# Mutating a Minibinder Against a NifU-Like Domain

The surface this binder covers is a patch of β-strands with loops and helices around its rim. It belongs to a NIF system FeS cluster assembly NifU N-terminal domain-containing protein, and the binder is an 88-residue miniprotein built on strands.

Target sequence: MFSPRVIDNYLKPRNLKEISDPHGVSVITGPCGDTMYIGLKIDKDRIVEIGFLTDGCGPTVACGSVLSQLALGKTITEAAALNQETLLIALGGLPESHLHCAKLAVDTLHQALKNCENQGGESNAKG

Starting binder sequence: GEQVVKEKAPIRDENGKVVKRSLFEARVRPEPLPDGFVRYTVRVRNLDDPSQVIEKTIDRVFPANSMQPRSLIAVRVGPKGSALIRLQ

Backbone model:
């Protein structure tokens, strides 16, 4: 049985969209076969726009919706500290069979944040 | 009933860069389930590369009086490419 927060966020997902001209994008397929996209725009080290897309089931949609809401407005460092436990608490929990949905969402966000640094181009630092 | 959506969408590499755009056709078939749930079967074809056909089942939870079948699909194209398909 899913929590009211999970049900709300897959019926009315927030930030379910693609981002125009993103500073970082990630697309990850989890072991369950679900794929998630997260796109980010950064201004002054803060996430000013975030969007997610997924071909996953309801719980995966809810994970993207809640995680994107948690990340919006945070600095890159603050958003990178969001983890599976933080997301599960915000969701009100998930059944054990769906815990991988939260991991997929967190992994996709973390990679998109890393890709914001690579997209910057100004670093030009190797490796 | 089955819906057919055609959309030109970017194919992105593992770093999120657009490597090309292709025209995709998505056929979306809803199947009502008990308790107001709906299952969507989506078959996606890359019309610019007909050898690429992807079929996925998406279970969406909808109240009996809610019709929000909009799904955005991320599909893999080749070993490292992905495309995002808007179903409506």
């Amino acid at each position: 049985m899913f929590s009211p927060r999970v049900i709300d966020n897959y019926l009315k997902p927030r930030n379910l969209k693609e981002i125009s001209d993103p500073h970082g994008v990630s697309v990850i397929t989890g072991p369950c076969g679900d794929t998630m996209y997260i796109g980010l725009k950064i201004d002054k080290d803060r996430i000013v726009e975030i969007g997610f897309l997924t071909d996953g089931c309801g719980p995966t949609v809810a994970c993207g919706s809640v995680l994107s809401q948690l990340a919006l407005g945070k600095t890159i460092t603050e958003a990178a500290a969001l983890n599976q436990e933080t997301l599960l608490i915000a969701l009100g929990g998930l059944p054990e069979s769906h815990l991988h949905c939260a991991k997929l969402a967190v992994d996709t966000l973390h990679q998109a944040l890393k890709n914001c640094e690579n997209q910057g181009g100004e670093s030009n630092a190797k490796g | 009933g089955e819906q057919v959506v055609k959309e030109k969408a970017p194919i992105r590499d593992e770093n999120g860069k657009v490597v090309k755009r292709s025209l995709f056709e998505a056929r979306v078939r809803p199947e009502p389930l008990p308790d107001g749930f709906v299952r969507y079967t989506v078959r996606v074809r890359n019309l610019d590369d007909p050898s690429q056909v992807i079929e996925k089942t998406i279970d969406r939870v909808f109240p009996a009086n809610s019709m929000q079948p909009r799904s955005l699909i991320a599909v893999r194209v080749g070993p490292k490419g992905s495309a995002l398909i808007r179903l409506q």

Every structure here is a computational prediction, and every outcome is calculated from its interface rather than measured. Each candidate mutates the running best, which is initially the starting binder.

## Ala74 to Tyr, Leu84 to Thr

Problem: What happens when the binder's Ala74 becomes Tyr and Leu84 becomes Thr?

Solution: The modelled interface deteriorates. Originally, Ala74 rests on target Thr35, and Leu84 on target Glu18, Tyr37 and Leu53, but the candidate cannot be placed reliably. Crowding by tyrosine or lost hydrophobic surface from threonine could be responsible. The starting binder stays.

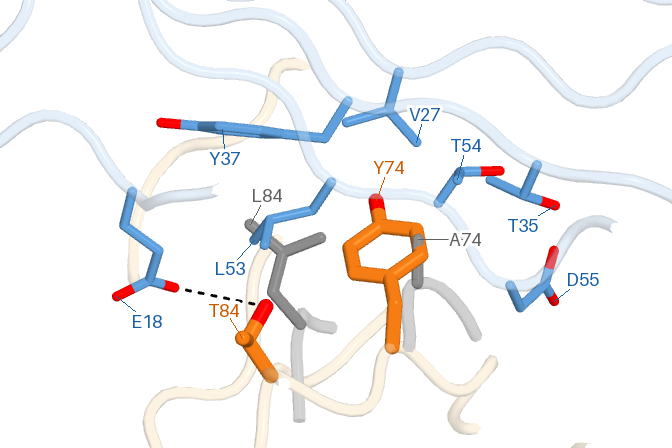
Ala74 to Tyr and Leu84 to Thr near target Glu18, Thr35, Tyr37 and Leu53, with old side chains gray, new ones orange and target residues blue. Throughout, dashed lines are the polar contacts of just the one model drawn; only those that persist from model to model count as bonds in the text.

## Phe62 to Met, Ala74 to Lys

Problem: How does the binder fare with Phe62 to Met and Ala74 to Lys?

Solution: This pair is predicted to diminish binding. Beforehand, loop residue Phe62 meets target Leu11 and Ala74 meets target Thr35; afterwards, no dependable pose emerges. Position 74 may lack room for a long, charged chain, though losing the aromatic ring could also matter.

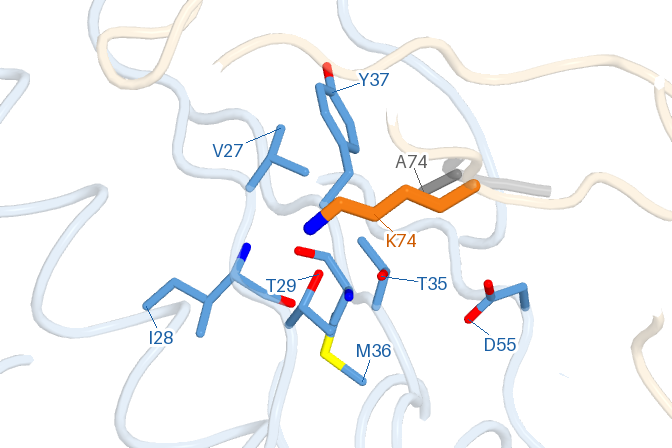
Ala74 to Lys, overlaid on the earlier pose near target Thr35, Tyr37 and Asp55.

## Lys56 to Glu, Gln68 to Phe

Problem: What follows from Lys56 to Glu together with Gln68 to Phe?

Solution: Predicted binding diminishes, and the binder's placement becomes uncertain. Lys56, on strand 4, normally forms a salt bridge with target Asp55 and a hydrogen bond to the backbone of target Gly33, while loop residue Gln68 has no stable contact. Glutamate plausibly repels the aspartate, although that mutation is not tested alone.

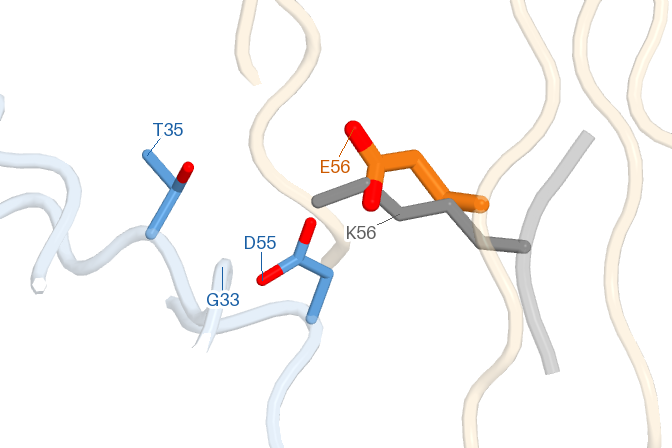
Lys56 to Glu, overlaid on the earlier pose beside target Gly33, Thr35 and Asp55.

## Pro63 to Phe

Problem: What does Pro63 to Phe do in a binder loop?

Solution: The modelled interface is essentially unchanged. Proline has no regular partner, whereas phenylalanine lies against target Leu11. An extra hydrophobic contact evidently need not bring a gain, and the mutation is left behind.

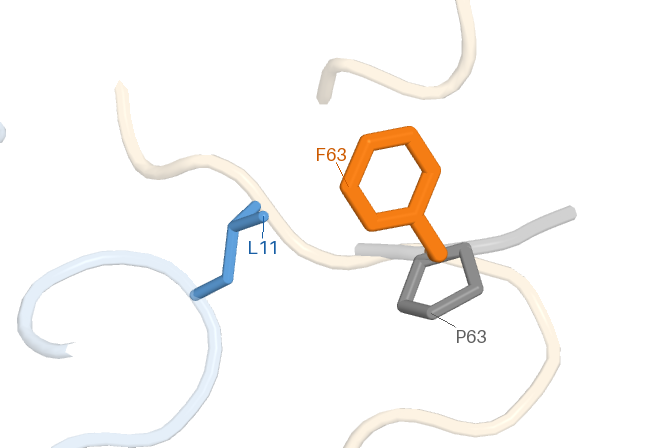
Pro63 to Phe beside target Leu11, with the old binder overlaid on the new pose.

## Arg76 to Gln

Problem: Where does Arg76 to Gln, on strand 5, take the design?

Solution: It is predicted to boost binding, and Gln76 enters the running best. Arginine both touches target Thr29 and hydrogen-bonds to it; glutamine keeps the touch without that bond. A shorter, neutral side chain may suit this uncharged spot, but the contacts alone do not explain the gain.

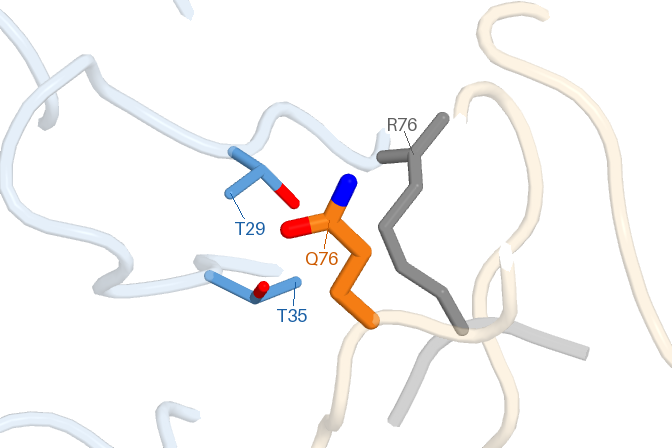
Arg76 to Gln beside target Thr29 and Thr35.

## Lys80 to Asn

Problem: What comes of the loop mutation Lys80 to Asn?

Solution: The modelled interface deteriorates, so lysine stays. Neither residue holds a contact with the target, yet binder Ala74 trades target Leu53 for Thr35. The effect is presumably indirect, through loop shape or charge.

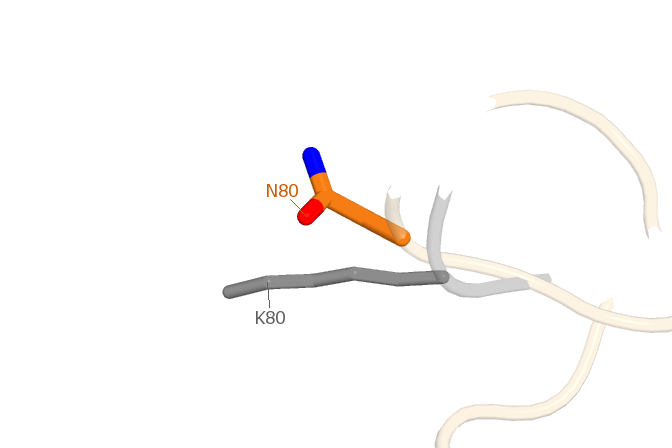
Lys80 to Asn, with no target residue near enough to draw.

## Gly81 to Ala, Leu84 to Ile

Problem: How does strand 6 respond to Gly81 to Ala and Leu84 to Ile?

Solution: The modelled interface improves, and both mutations carry forward. Position 81 has no lasting target contact either way, and Ile84 meets the same target residues as leucine: Glu18, Tyr37 and Leu53. Alanine is less flexible than glycine, and β-branched isoleucine favors strands, so either might steady this segment.

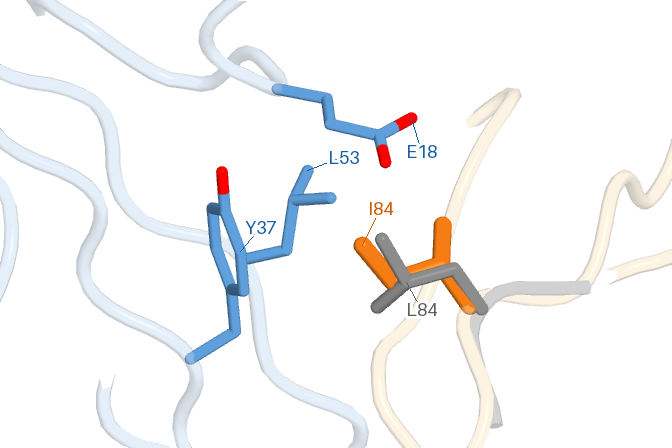
Leu84 to Ile against target Glu18, Tyr37 and Leu53.

## Arg70 to Ser, Val75 to Gln

Problem: What should we expect from Arg70 to Ser with Val75 to Gln?

Solution: Predicted binding diminishes sharply. Loop residue Arg70 hydrogen-bonds to the backbone of target Thr54 and Gly56, whereas serine only grazes target Leu16. On strand 5, Val75 brushes target Thr35 and Asp55, and glutamine only the latter.

Although other contacts form, two backbone hydrogen bonds also vanish: binder Ala74 to target Asp55, and binder Gln76 to target Thr35. Together the mutations may loosen the pairing of strand 5 with the target.

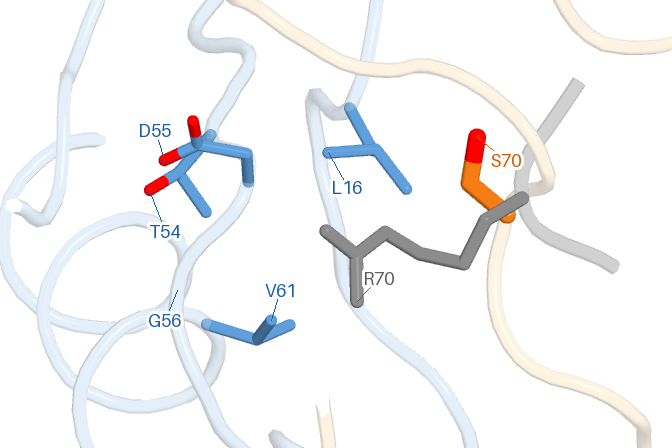
Arg70 to Ser near target Leu16, Thr54 and Gly56.

## Glu14 to Tyr, Ile73 to Met

Problem: Which way do Glu14 to Tyr and Ile73 to Met move the interface?

Solution: In the model, it deteriorates greatly. Loop residue Glu14 only skims target Val27, while tyrosine reaches target Ile28 and Gln111. On strand 5, Ile73 covers target Thr54 and Asp55, but methionine keeps just Asp55. Losing the branched side chain may cost more than the ring adds, though either mutation could be at fault.

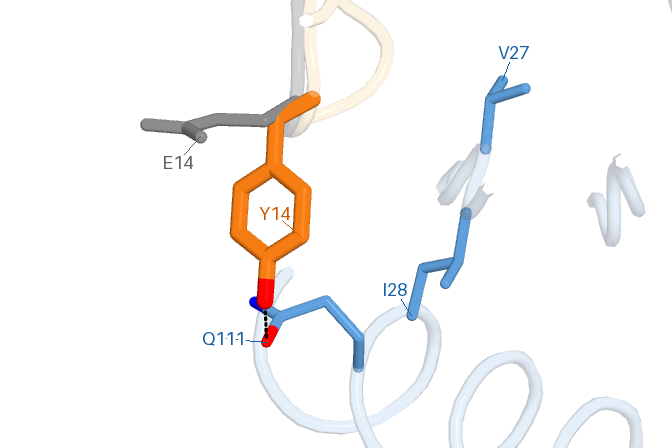
Glu14 to Tyr near target Val27, Ile28 and Gln111.

## Arg60 to Lys

Problem: What is the effect of Arg60 to Lys on strand 4?

Solution: This single mutation is predicted to diminish binding severely. Arginine lightly touches target Tyr10, Gly56 and Val61, while lysine merely grazes target Gly58, and binder Gln76 loses its backbone hydrogen bond to target Thr35. Since the charge is preserved, arginine's reach or its broad guanidinium group probably matters.

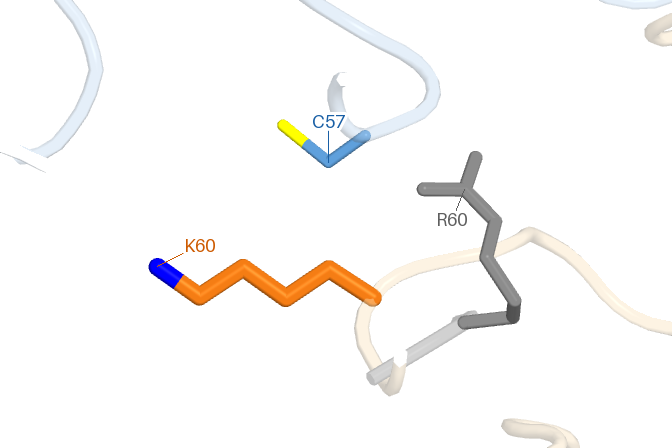
Arg60 to Lys near target Cys57, with the old binder overlaid on the new pose.

## Val19 to Ile, Pro63 to Leu

Problem: How do Val19 to Ile and Pro63 to Leu play out?

Solution: They are predicted to boost binding, and both join the running best. Position 19, on strand 2, has no consistent target contact before or after, and Leu63 adds only a light touch on target Leu11.

More happens elsewhere. Binder Glu14 gains backbone hydrogen bonds with target Ser26 and Val27, and binder Asn15 bonds to target Gln111, while binder Arg12 gives up its salt bridge to target Glu18. The loop carrying Glu14 may be better seated, but neither mutation can claim the credit alone.

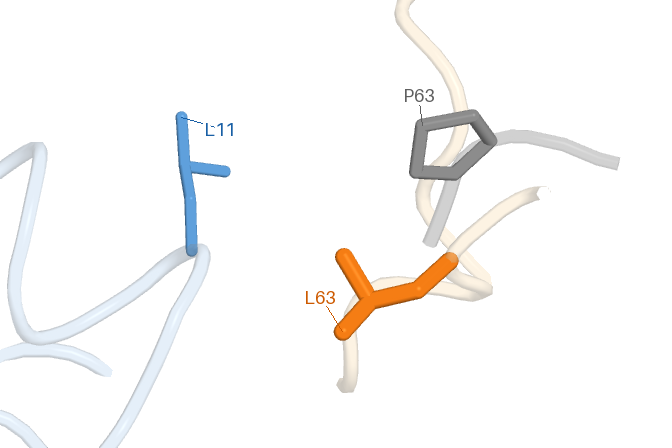
Pro63 to Leu beside target Leu11, with the old binder overlaid on the new pose.

## Arg12 to Lys, Ile73 to Leu

Problem: What results from Arg12 to Lys plus Ile73 to Leu?

Solution: The modelled interface deteriorates markedly. On strand 1, Arg12 leans on target Val27, whereas lysine forms a salt bridge with target Glu18. The neighboring binder loop loses its hydrogen bonds to target Ser26 and Gln111. Leu73, like methionine earlier, drops target Thr54, which suggests that isoleucine's shape matters, although neither candidate isolates it.

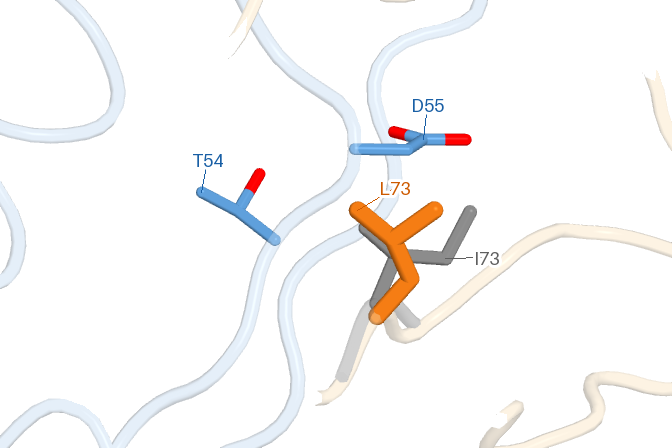
Ile73 to Leu beside target Thr54 and Asp55.

## Ala74 to Pro, Lys80 to Asn

Problem: Suppose we combine Ala74 to Pro with Lys80 to Asn: what changes?

Solution: Binding is predicted to diminish. Ala74 touches target Leu53 and shares a backbone hydrogen bond with target Asp55. Proline touches more, namely target Thr35, Met36, Tyr37, Leu53 and Thr54, but that bond disappears, consistent with proline's lack of an amide hydrogen. The binder shifts, and its Glu14 loses both backbone bonds. Asn80 still has no steady partner but, being unfavorable alone, may contribute.

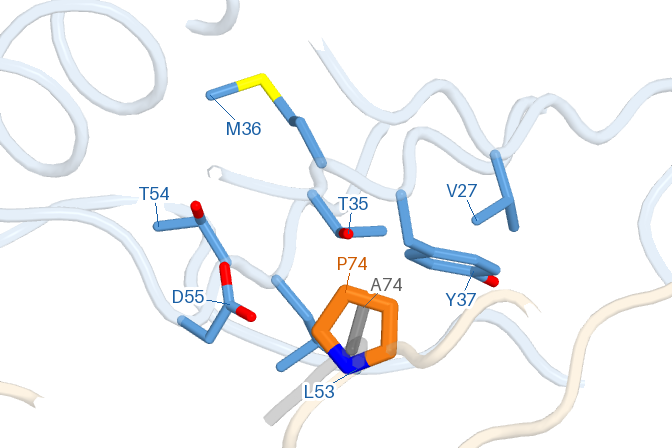
Ala74 to Pro among target Thr35, Tyr37, Leu53 and Asp55.

## Phe37 to Lys, Ile54 to Thr

Problem: What do Phe37 to Lys and Ile54 to Thr bring?

Solution: The modelled interface deteriorates steeply. Phe37, on strand 3, nestles against target Tyr10 and Leu11, and lysine keeps neither contact. That nonpolar helical patch probably suits a ring better than a charge. Binder position 54 does not engage the target with either residue, though threonine might disturb strand 4 within the fold.

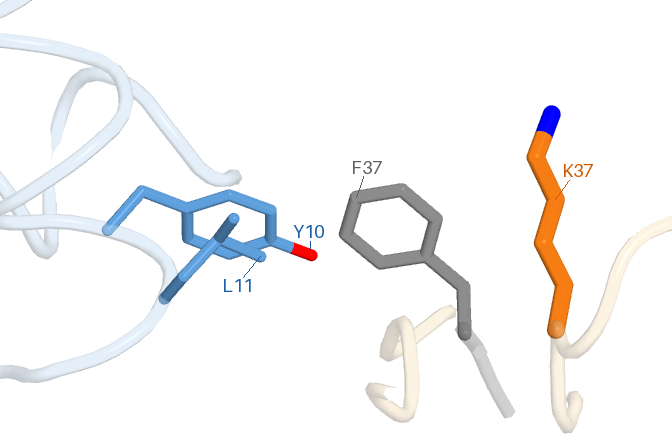
Phe37 to Lys near target Tyr10 and Leu11.

## Leu23 to Arg, Lys80 to Asn

Problem: How does a candidate with Leu23 to Arg and Lys80 to Asn compare?

Solution: Its predicted binding is greatly diminished. Neither position holds on to the target before or after, yet binder Glu14 loses its backbone bond to target Ser26. The contacts explain little here; a charge replacing leucine might unsettle strand 2, on top of any cost from Asn80.

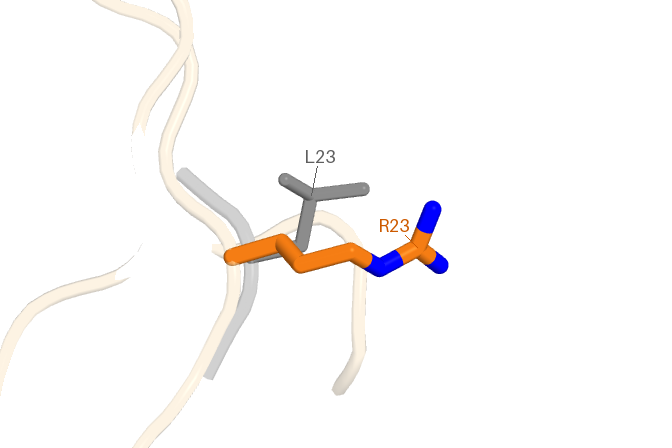
Leu23 to Arg, with no target residue within drawing range.

## Glu31 to Val, Ala74 to Pro

Problem: What happens when Glu31 to Val accompanies Ala74 to Pro?

Solution: The modelled interface deteriorates. Position 31, on strand 2, has no steady partner in either form. Pro74 again spreads its contacts while forfeiting the backbone bond to target Asp55, and the shifted binder loses the hold of its Arg12 and Glu14 on target Val27. The same pattern with a different companion mutation points toward proline as the cause.

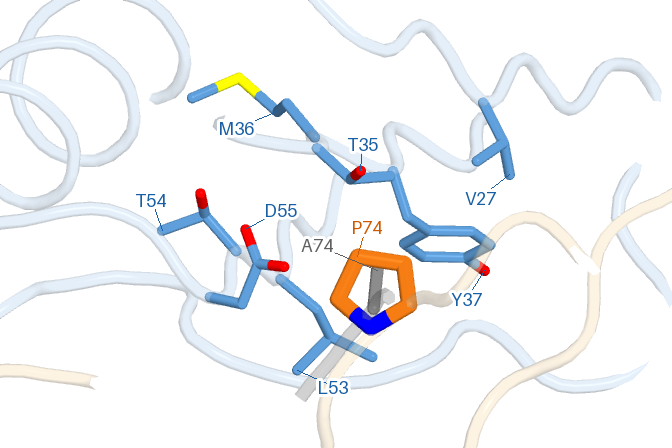
Ala74 to Pro near target Val27, Thr35, Leu53 and Asp55.

## Lys80 to Asn, Ser82 to Ala

Problem: Where do Lys80 to Asn and Ser82 to Ala lead?

Solution: The pair is predicted to diminish binding substantially. Ala82, on strand 6, touches target Val27 as serine does, and position 80 remains unengaged. Contacts form elsewhere with target Glu18 and Tyr10, but hydrogen bonds to target Ser26 and Gln111 go, as does binder Ile73's contact with target Thr54. Serine's hydroxyl may support the local structure, though Asn80 clouds that reading.

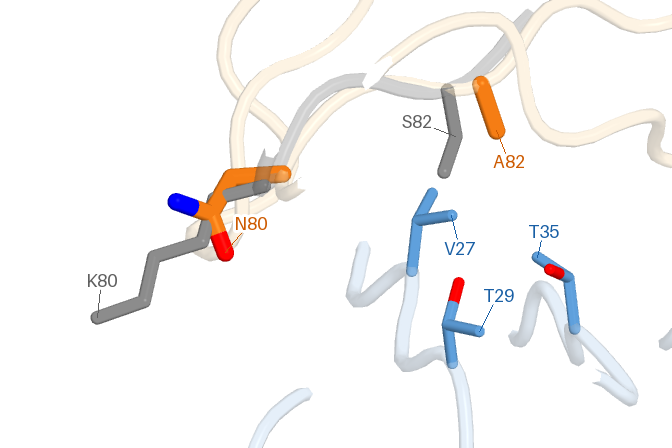
Ser82 to Ala and Lys80 to Asn, with target Val27, Thr29 and Thr35.

## Asp13 to Leu, Leu72 to His

Problem: What is the verdict on Asp13 to Leu with Leu72 to His?

Solution: The modelled interface deteriorates badly. Both residues at position 13, on strand 1, just brush target Val27. On strand 5, His72 keeps leucine's contact with target Leu53 and adds target Leu16. However, the binder moves, losing hydrogen bonds to target Ser26, Gln111 and Asn115. A polar ring may fit poorly among leucines, or Asp13 may help shape the adjoining binder loop.

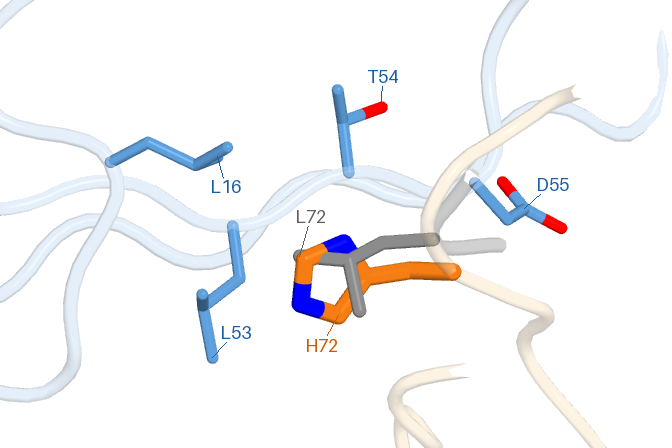
Leu72 to His near target Leu16 and Leu53, with the old binder overlaid on the new pose.

## Ile58 to Gln, Leu72 to Phe

Problem: How does the design take Ile58 to Gln and Leu72 to Phe?

Solution: Predicted binding diminishes by a wide margin. Position 58, on strand 4, still meets target Asp55, and position 72 still meets target Leu53. Yet the pose moves, and binder Glu14 loses its bonds to target Ser26 and Val27. Both rings tried at position 72 accompany a shift, hinting at a shape mismatch, but neither is tested alone.

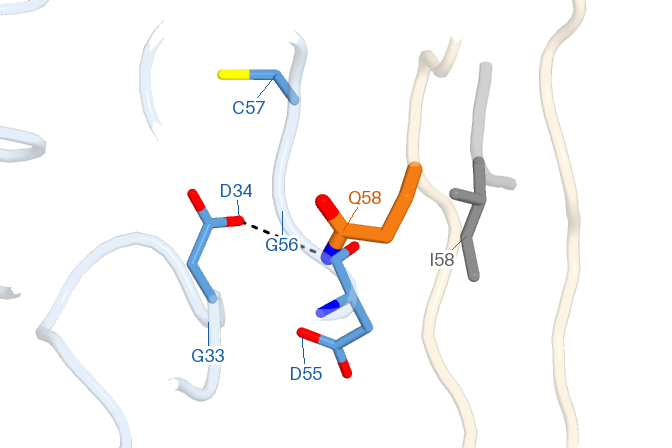
Ile58 to Gln near target Gly33, Asp55 and Gly56.

## What This Target Wants

The overall best carries Val19 to Ile, Pro63 to Leu, Arg76 to Gln, Gly81 to Ala and Leu84 to Ile. Its modelled interface improves greatly on the start and is predicted with confidence.

Final binder sequence: GEQVVKEKAPIRDENGKVIKRSLFEARVRPEPLPDGFVRYTVRVRNLDDPSQVIEKTIDRVFLANSMQPRSLIAVQVGPKASAIIRLQ

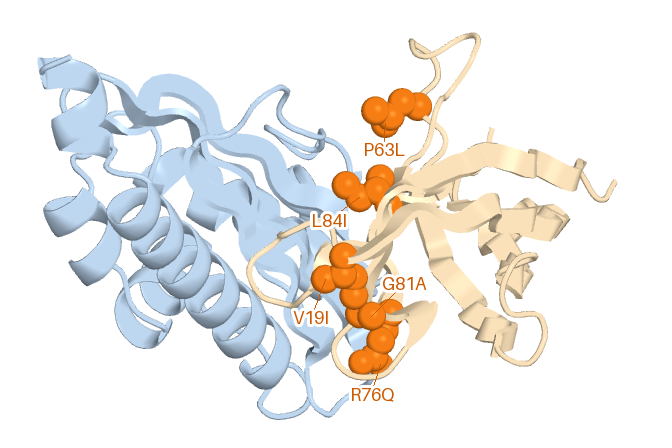
The final complex, with the target pale blue, the binder pale orange and side chains that differ from the start as orange spheres.

The predictions favor a binder whose strand 5 lies along target Leu53, Thr54 and Asp55, with aliphatic Leu72, β-branched Ile73 and a small Ala74 free to make its backbone hydrogen bond. Neutral Gln76 is preferred to arginine by target Thr29. Around target Asp55, they favor positive Lys56, nonpolar Ile58, and arginines at binder positions 60 and 70 that can reach the target backbone.

On the flanks, binder Phe37 and Val61 supply hydrophobic cover for target Leu11, and binder Ile84 does so for target Tyr37 and Leu53. Binder Arg12 and Ser82 meet target Val27, while the loop bearing Glu14 and Asn15 hydrogen-bonds to target Ser26, Val27, Gln111 and Asn115.

The clearest mutations to avoid, each tested alone, are Arg60 to Lys and Lys80 to Asn. Paired candidates also argue against proline or bulk at binder position 74, rings at 72, replacing Ile73, an acid at 56, and positive charge at 23 or 37. Throughout, the predictions tend to favor keeping backbone hydrogen bonds over simply adding side-chain contacts.